The surface that the binder covers on its target, a CheW-like domain-containing protein from a BD1-7 clade bacterium, is a mosaic of loops, strands and short helices. The binder is an 88-residue miniprotein. All structures and binding outcomes described here come from computation, not measurement.

Target sequence: MTQHLQQFLHVQCQQFDLLVPVSQIHEVVGSAAAGTQADQHTLRWRDETLPVMNLTAQLTGQADQQVGDYLILSGAEGNHNVAVGVSQVVNIESLAEDAFSEIPQLDFPFNDYFDKAYVHPQRQQCIYRLKDMTLLAEVGEPT

Starting binder sequence: MTYRERFNRLAEKLAEHLVKVIMADDIEKHKNSFEILKFIITNLGQEAYDKVYKGAKEYVDKYGSERAKENFKLLFSIIRKALDEKNQ

Predicted structure:
């Protein structure tokens, strides 16, 4: 039986390498392409005004982190969209579910934002899979 | 809780998990857990390493058998090598 592969967008937030299922991403918008449509709080996208969540700032505790790319995802409970800011997009990975390992119970940020880890066999690298954003209560609704 | 407080708590939890591996009768049974802990520590960098090292050493010095002290030396040498390679 062919193993089922799922595609993930590999993104970076400073020291954190993350995987986001491509199926959860409505669009990726580069910060240069966003231009004046984006500020630190909102992004204008497809006739919507989306709240911005600067994920790099959340993970590093440094509020002035620059956003390289916005991932357009569904927000809390799926009622709205949110623009999740990351430092950059790296590539796409195709991985089966059994490629992932459990993360020990460590709380922030490893169990709060991530659900599994992928240990890259050749790169001595651990890449964390981002939880579905609909499950994160801290992402507010647009006003 | 501040980011600094969360980072310190994370280092304490990492040390607690690593001590369980160090204190185990057969550390080979914990190889997968050790690998994940190693990558998390090295991914977080030198400050995390220093805090985890200090916390684990204090516990092992106070409560550890001679075997646990040997395991401490072995496992931290592996983590240190991984950290040094990442910093290249």
């Amino acid at each position: 039986m062919t193993q089922h592969l799922q595609q993930f967008l590999h993104v970076q937030c400073q020291q954190f390498d993350l995987l986001v299922p491509v199926s959860q991403i409505h669009e990726v918008v580069g910060s240069a392409a966003a231009g004046t449509q984006a500020d630190q709080h909102t992004l204008r996208w497809r006739d919507e005004t989306l709240p911005v969540m600067n994920l790099t700032a959340q993970l590093t505790g440094q509020a002035d982190q620059q956003v390289g790319d916005y991932l357009i995802l569904s927000g809390a409970e799926g009622n709205h969209n949110v623009a999740v800011g990351v430092s950059q997009v790296v590539n796409i990975e195709s991985l089966a579910e059994d490629a992932f390992s459990e993360i020990p119970q460590l709380d922030f940020p490893f169990n709060d934002y991530f659900d599994k880890a992928y240990v890259h066999p050749q790169r001595q690298q651990c890449i964390y899979r981002l939880k579905d954003m609909t499950l994160l209560a801290e992402v507010g609704e647009p006003t | 809780m501040t980011y600094r407080e969360r980072f310190n708590r994370l280092a304490e939890k990492l040390a607690e998990h690593l001590v369980k591996v160090i204190m185990a009768d057969d550390i080979e049974k914990h190889k997968n857990s050790f690998e994940i802990l190693k990558f998390i520590i090295t991914n977080l960098g030198q400050e995390a390493y220093d805090k985890v090292y200090k916390g684990a050493k204090e516990y092992v010095d106070k409560y550890g058998s001679e075997r646990a002290k040997e395991n401490f030396k072995l496992l931290f040498s592996i983590i240190r090598k991984a950290l040094d390679e990442k910093n290249q």

Initially, the binder's first helix runs along the target loop from Pro104 to Phe108 and reaches Leu59, Thr60 and Gly61. Its second helix lies against target strand residues Phe16, Val119, Cys126 and Tyr128, and both helices touch the target's Leu106 and Phe110. Each candidate is made from, and compared with, the best design so far, called the template.

The R6I variant is predicted to bind far worse and is dropped. In the binder's first helix, Arg6 rests against the target's Phe108, an arrangement that suits a long side chain with a flat, cationic tip. With the shorter, branched isoleucine, no reliable bound structure emerges, so the loss cannot be traced to particular contacts.

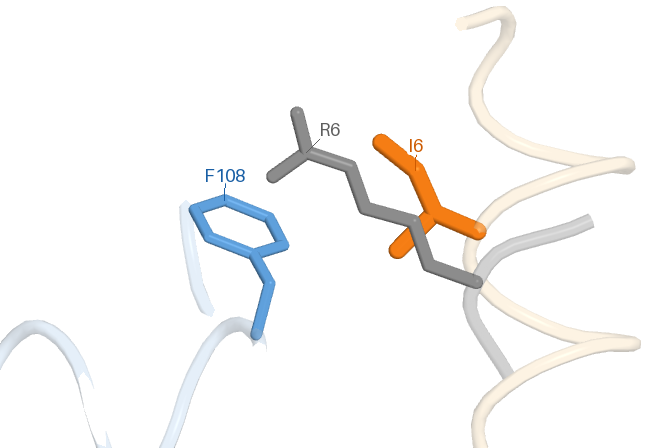
R6I near the target's Phe108, with the old side chain gray, the new one orange and target residues blue. In every panel, a dashed line is a polar contact in that particular model; the text counts only contacts that most of the models share.

On the binder's second helix, I40R weakens predicted binding. Ile40 sits among the target's Leu106, Phe110 and Tyr128. Arginine trades these contacts for a salt bridge to the target's Asp107, the binder shifts, and its Tyr3 leaves the target's Leu59 to Gly61. The ion pair apparently cannot repay the lost nonpolar packing.

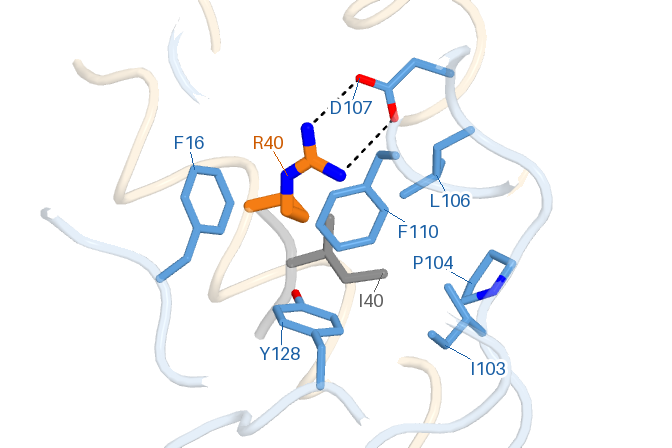
R40 replacing isoleucine in I40R, with target residues including Leu106, Asp107, Phe110 and Tyr128.

With N43I, the modelled complex seems far more loosely bound. Asn43, on the binder's second helix, hydrogen-bonds to the target's Tyr128, which an isoleucine side chain cannot do. The position may need a compact polar group, although the candidate yields no dependable structure in which to check this.

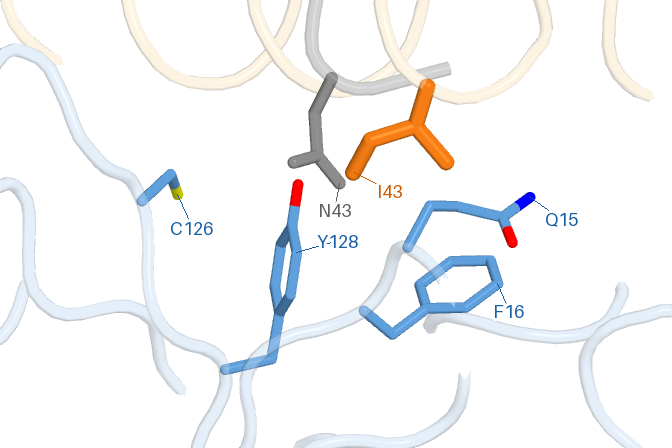
N43I beside the target's Gln15, Phe16, Cys126 and Tyr128.

Predicted binding under Y3H is impaired. Near the start of the binder's first helix, Tyr3 hydrogen-bonds to the backbone of the target's Leu59 and lies against Thr60, Gly61 and Phe108. The smaller histidine holds no lasting contact, suggesting insufficient reach. The binder's Lys13 also loses its salt bridge to the target's Asp107.

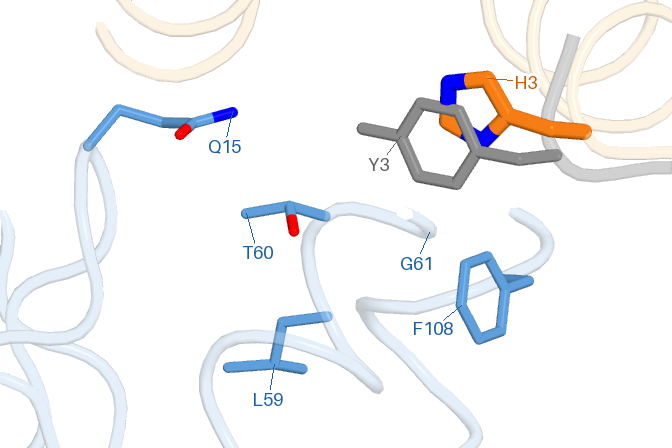
Y3H with the target's Leu59, Thr60, Gly61 and Phe108.

The R9I variant is predicted to bind better and becomes the template. Arg9, on the binder's first helix, only grazes the target's Asp107, and isoleucine has no persistent partner. The binder's His17 gains contact with the target's Gln105, but the contacts do not clearly explain the improvement.

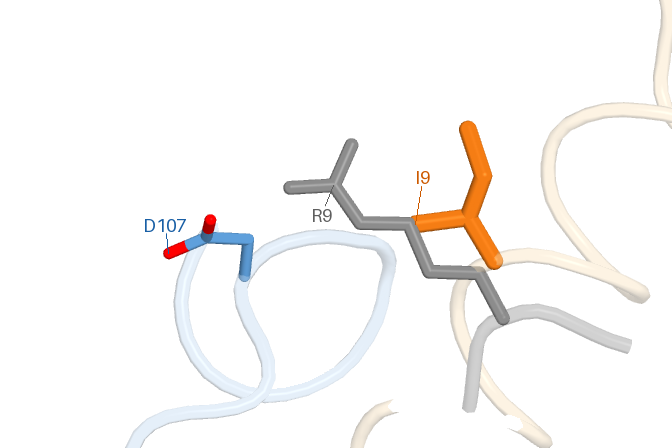
R9I near the target's Asp107.

In the binder's first helix, R6M greatly weakens predicted binding. Methionine keeps Arg6's contact with the target's Phe108 and adds Pro109, while the binder's Tyr3 loses Phe108 and its His17 loses the target's Gln105. Since both nonpolar replacements fare badly, arginine probably supplies more than packing, perhaps an attraction between its charge and the aromatic ring.

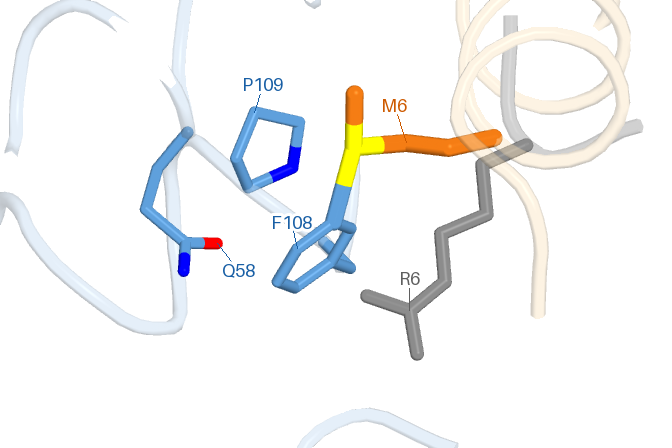
R6M with the target's Gln58, Phe108 and Pro109.

With F39D, the modelled complex seems far more tightly bound, and this becomes the template, retaining R9I. On the binder's second helix, Phe39 spreads across the target's Val119, Gln124, Gln125 and Cys126. Aspartate keeps Cys126 and hydrogen-bonds to Tyr128, taking over from the binder's Asn43. The binder's Asn32 and Glu35 now meet the target's Val119, and Asn32 hydrogen-bonds to its Ser101. Removing the ring plausibly lets the helix settle closer, while the carboxylate suits a tyrosine hydroxyl.

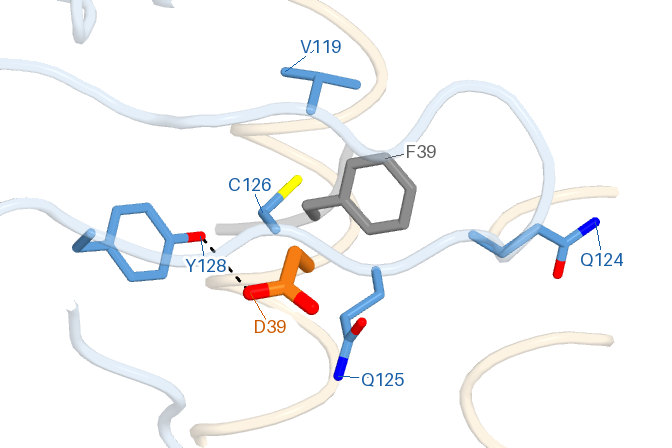
F39D with the target's Val119, Gln124, Gln125, Cys126 and Tyr128.

Predicted binding under L44F is impaired. Leu44, on the binder's second helix, touches the target's Phe16, and phenylalanine extends to Pro109 and Phe110 as well. However, the binder's Leu10 loses the target's Leu106 and Phe110, and the salt bridge from binder Lys13 to target Asp107 breaks. The ring appears to gain contacts at the neighboring helix's expense.

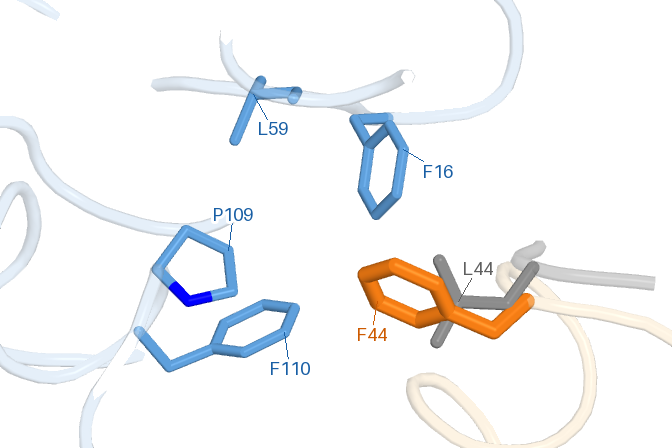
L44F with the target's Phe16, Leu59, Pro109 and Phe110.

The S33Q variant brings neither gain nor loss in predicted binding, so the template stands. Ser33, on the binder's second helix, scarcely reaches the target's Pro104. Glutamine lies against that proline and hydrogen-bonds to the backbone of the target's Glu102. At the rim of an interface, such a bond may merely replace one to water.

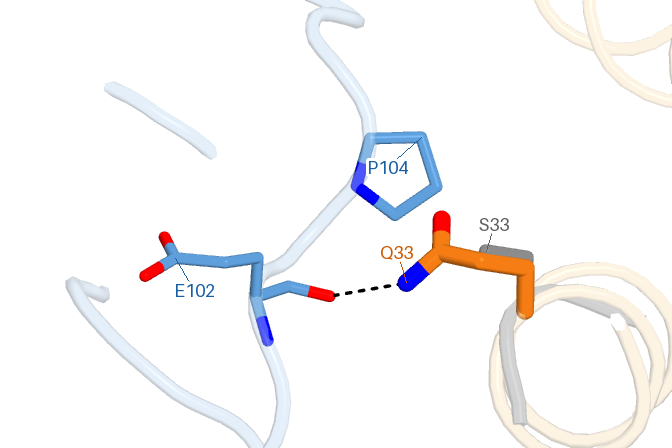
S33Q beside the target's Glu102 and Pro104.

Midway along the binder's first helix, L10Y sharply weakens predicted binding. Leu10 fits against the target's Leu106 and Phe110. Tyrosine keeps these and adds Phe108 and Pro109, but the binder's Leu44 parts from the target's Phe16. As with L44F, a ring seems too bulky for the space the helices share.

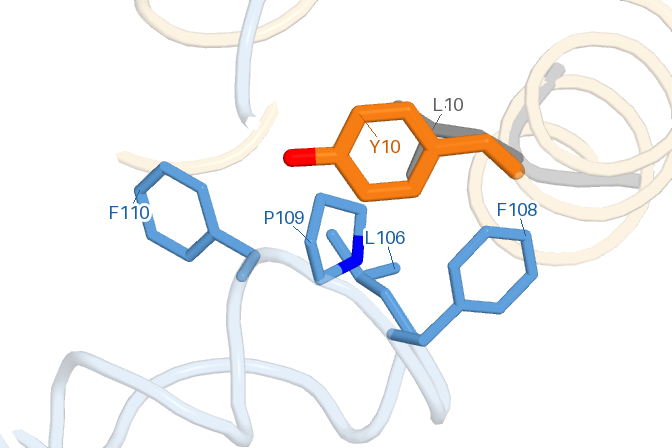
L10Y with the target's Leu106, Phe108, Pro109 and Phe110.

With Y3H/L37V, the modelled complex seems more loosely bound. Binder His3 keeps the target's Gly61 but loses Thr60, and on the second helix Val37 hardly reaches the target's Pro104, which Leu37 covers. The binder's His17 also loses its hydrogen bond to the backbone of target Gln105. Y3H is unfavorable alone on an earlier template, but valine's share is unknown.

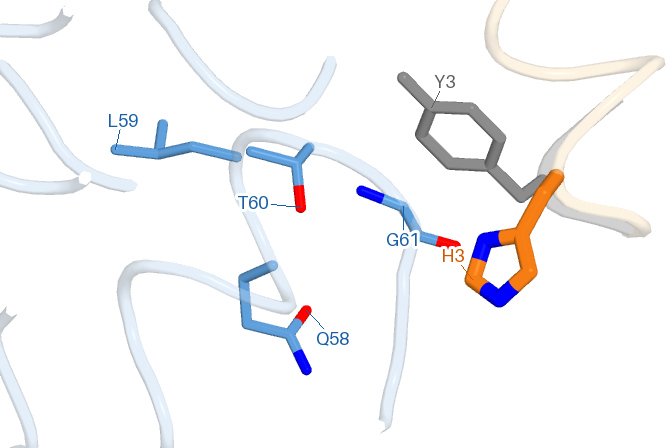
The Y3H substitution of Y3H/L37V, with the target's Gln58 through Gly61.

Predicted binding under E35K/L44I is impaired. On the binder's second helix, Lys35 touches the target's Val119 as glutamate does, but with the opposite charge. Ile44 only brushes the target's Gln15 and Phe16, loosening leucine's contact with the ring. A new hydrogen bond from binder Lys38 to target Gln124 does not compensate. Either substitution could be responsible.

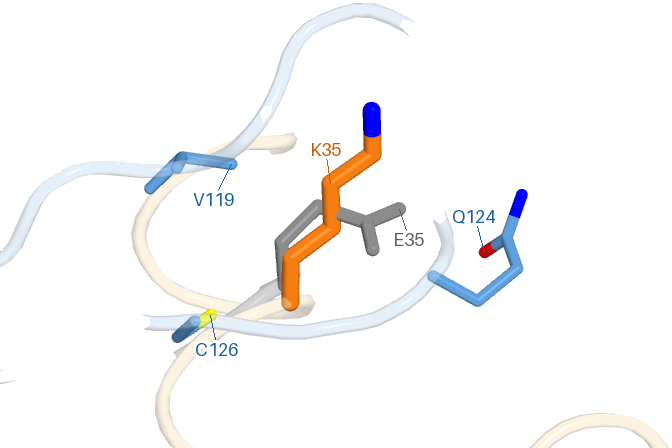
The E35K substitution of E35K/L44I, with the target's Val119, Gln124 and Cys126.

The L14T/N32G variant is predicted to bind far worse and is set aside. In the binder's first helix, threonine largely gives up Leu14's contact with the target's Leu106. In the second, glycine forfeits Asn32's hydrogen bond to the target's Ser101 and most of its contact with Val119. Both replacements also tend to destabilize helices, and their effects cannot be separated.

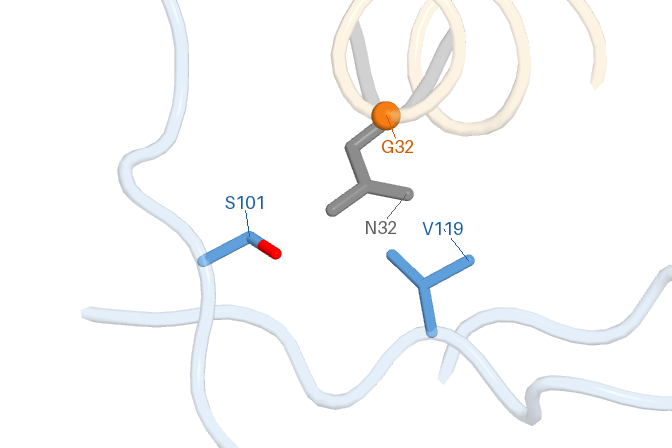
The N32G substitution of L14T/N32G, with the target's Ser101 and Val119.

Spanning both binder helices, H17Q/K38M strengthens predicted binding and joins R9I and F39D in the template. Gln17 preserves histidine's contacts with the target's Pro104 and Gln105, including the hydrogen bond to the Gln105 backbone, and adds Leu106. Met38 has no stable partner, whereas Lys38 skims the target's Gln124. The binder's Asn43 gains a hydrogen bond to the backbone of target Gln15. A flexible amide may suit the loop well, but neither substitution can be credited alone.

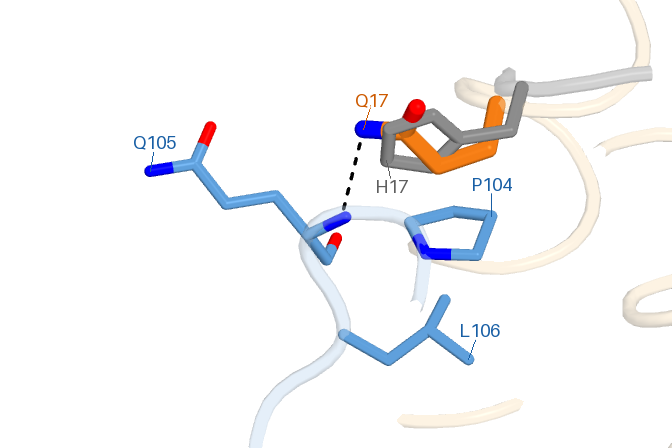
The H17Q substitution of H17Q/K38M, with the target's Pro104, Gln105 and Leu106.

With I40P, the modelled complex seems much more loosely bound. Proline keeps binder Ile40's contact with the target's Phe110 but loses Tyr128, and the backbone of binder Asn43 loses its hydrogen bond to target Gln15. Proline probably distorts the second helix and, like arginine, fails to reproduce isoleucine's nonpolar fit.

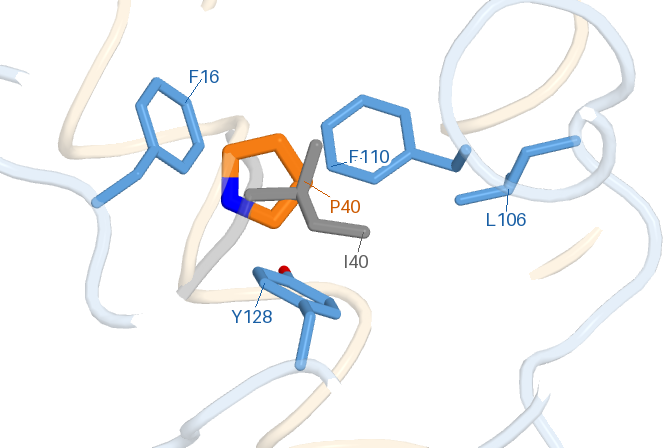
I40P with the target's Phe16, Leu106, Phe110 and Tyr128.

Predicted binding under Y3N/K13M is impaired. In the binder's first helix, Asn3 touches the target's Ala57, Gln58 and Gly61 but lacks Tyr3's packing and backbone hydrogen bond at Thr60. Met13 meets the target's Leu106 as lysine does, without the charge. The loss agrees with the earlier replacements of Tyr3, though K13M may contribute.

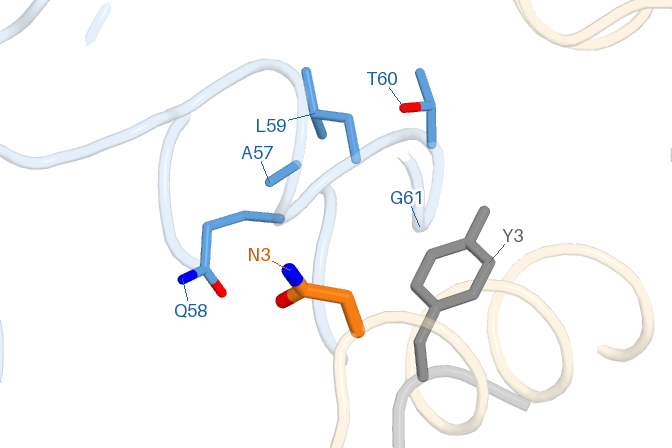
The Y3N substitution of Y3N/K13M, with the target's Ala57 through Gly61.

The best design overall is R9I/H17Q/K38M/F39D. It is predicted to bind far better than the starting binder, and its interface is modelled with confidence.

Final binder sequence: MTYRERFNILAEKLAEQLVKVIMADDIEKHKNSFEILMDIITNLGQEAYDKVYKGAKEYVDKYGSERAKENFKLLFSIIRKALDEKNQ

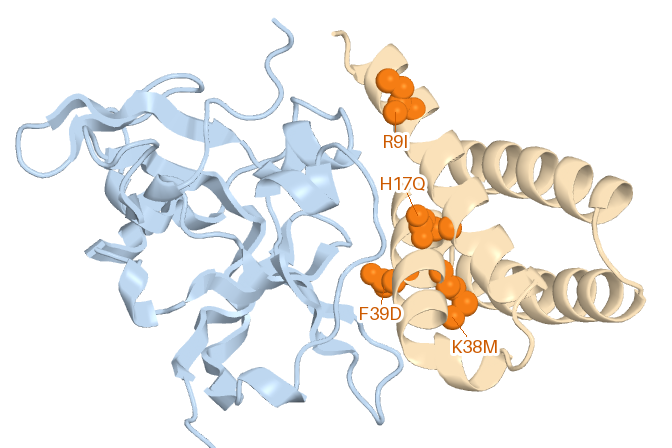
The final complex, with the target pale blue, the binder pale orange and side chains that differ from the start as orange spheres.

For this target, the predictions favor a core of medium-sized aliphatic side chains: binder Leu10 and Ile40 against the target's Phe110, Leu44 against its Phe16 and, less certainly, Leu14 and Leu37 against its Leu106. Along the first helix, they favor binder Tyr3 at the target's Thr60 and Gly61, Arg6 at its Phe108, and a hydrogen-bonding residue such as Gln17 at its Gln105 backbone. Along the second, they favor compact polar groups, above all Asp39 facing the target's Tyr128, with Asn43 at its Gln15 and probably Asn32 at its Ser101.

They disfavor aromatic rings at binder positions 10, 39 and 44, arginine or proline at 40, nonpolar replacements at 6 and 43, and smaller residues at 3. Added contacts help little in these models when they lie at the rim, and they tend to cost binding when they displace the core.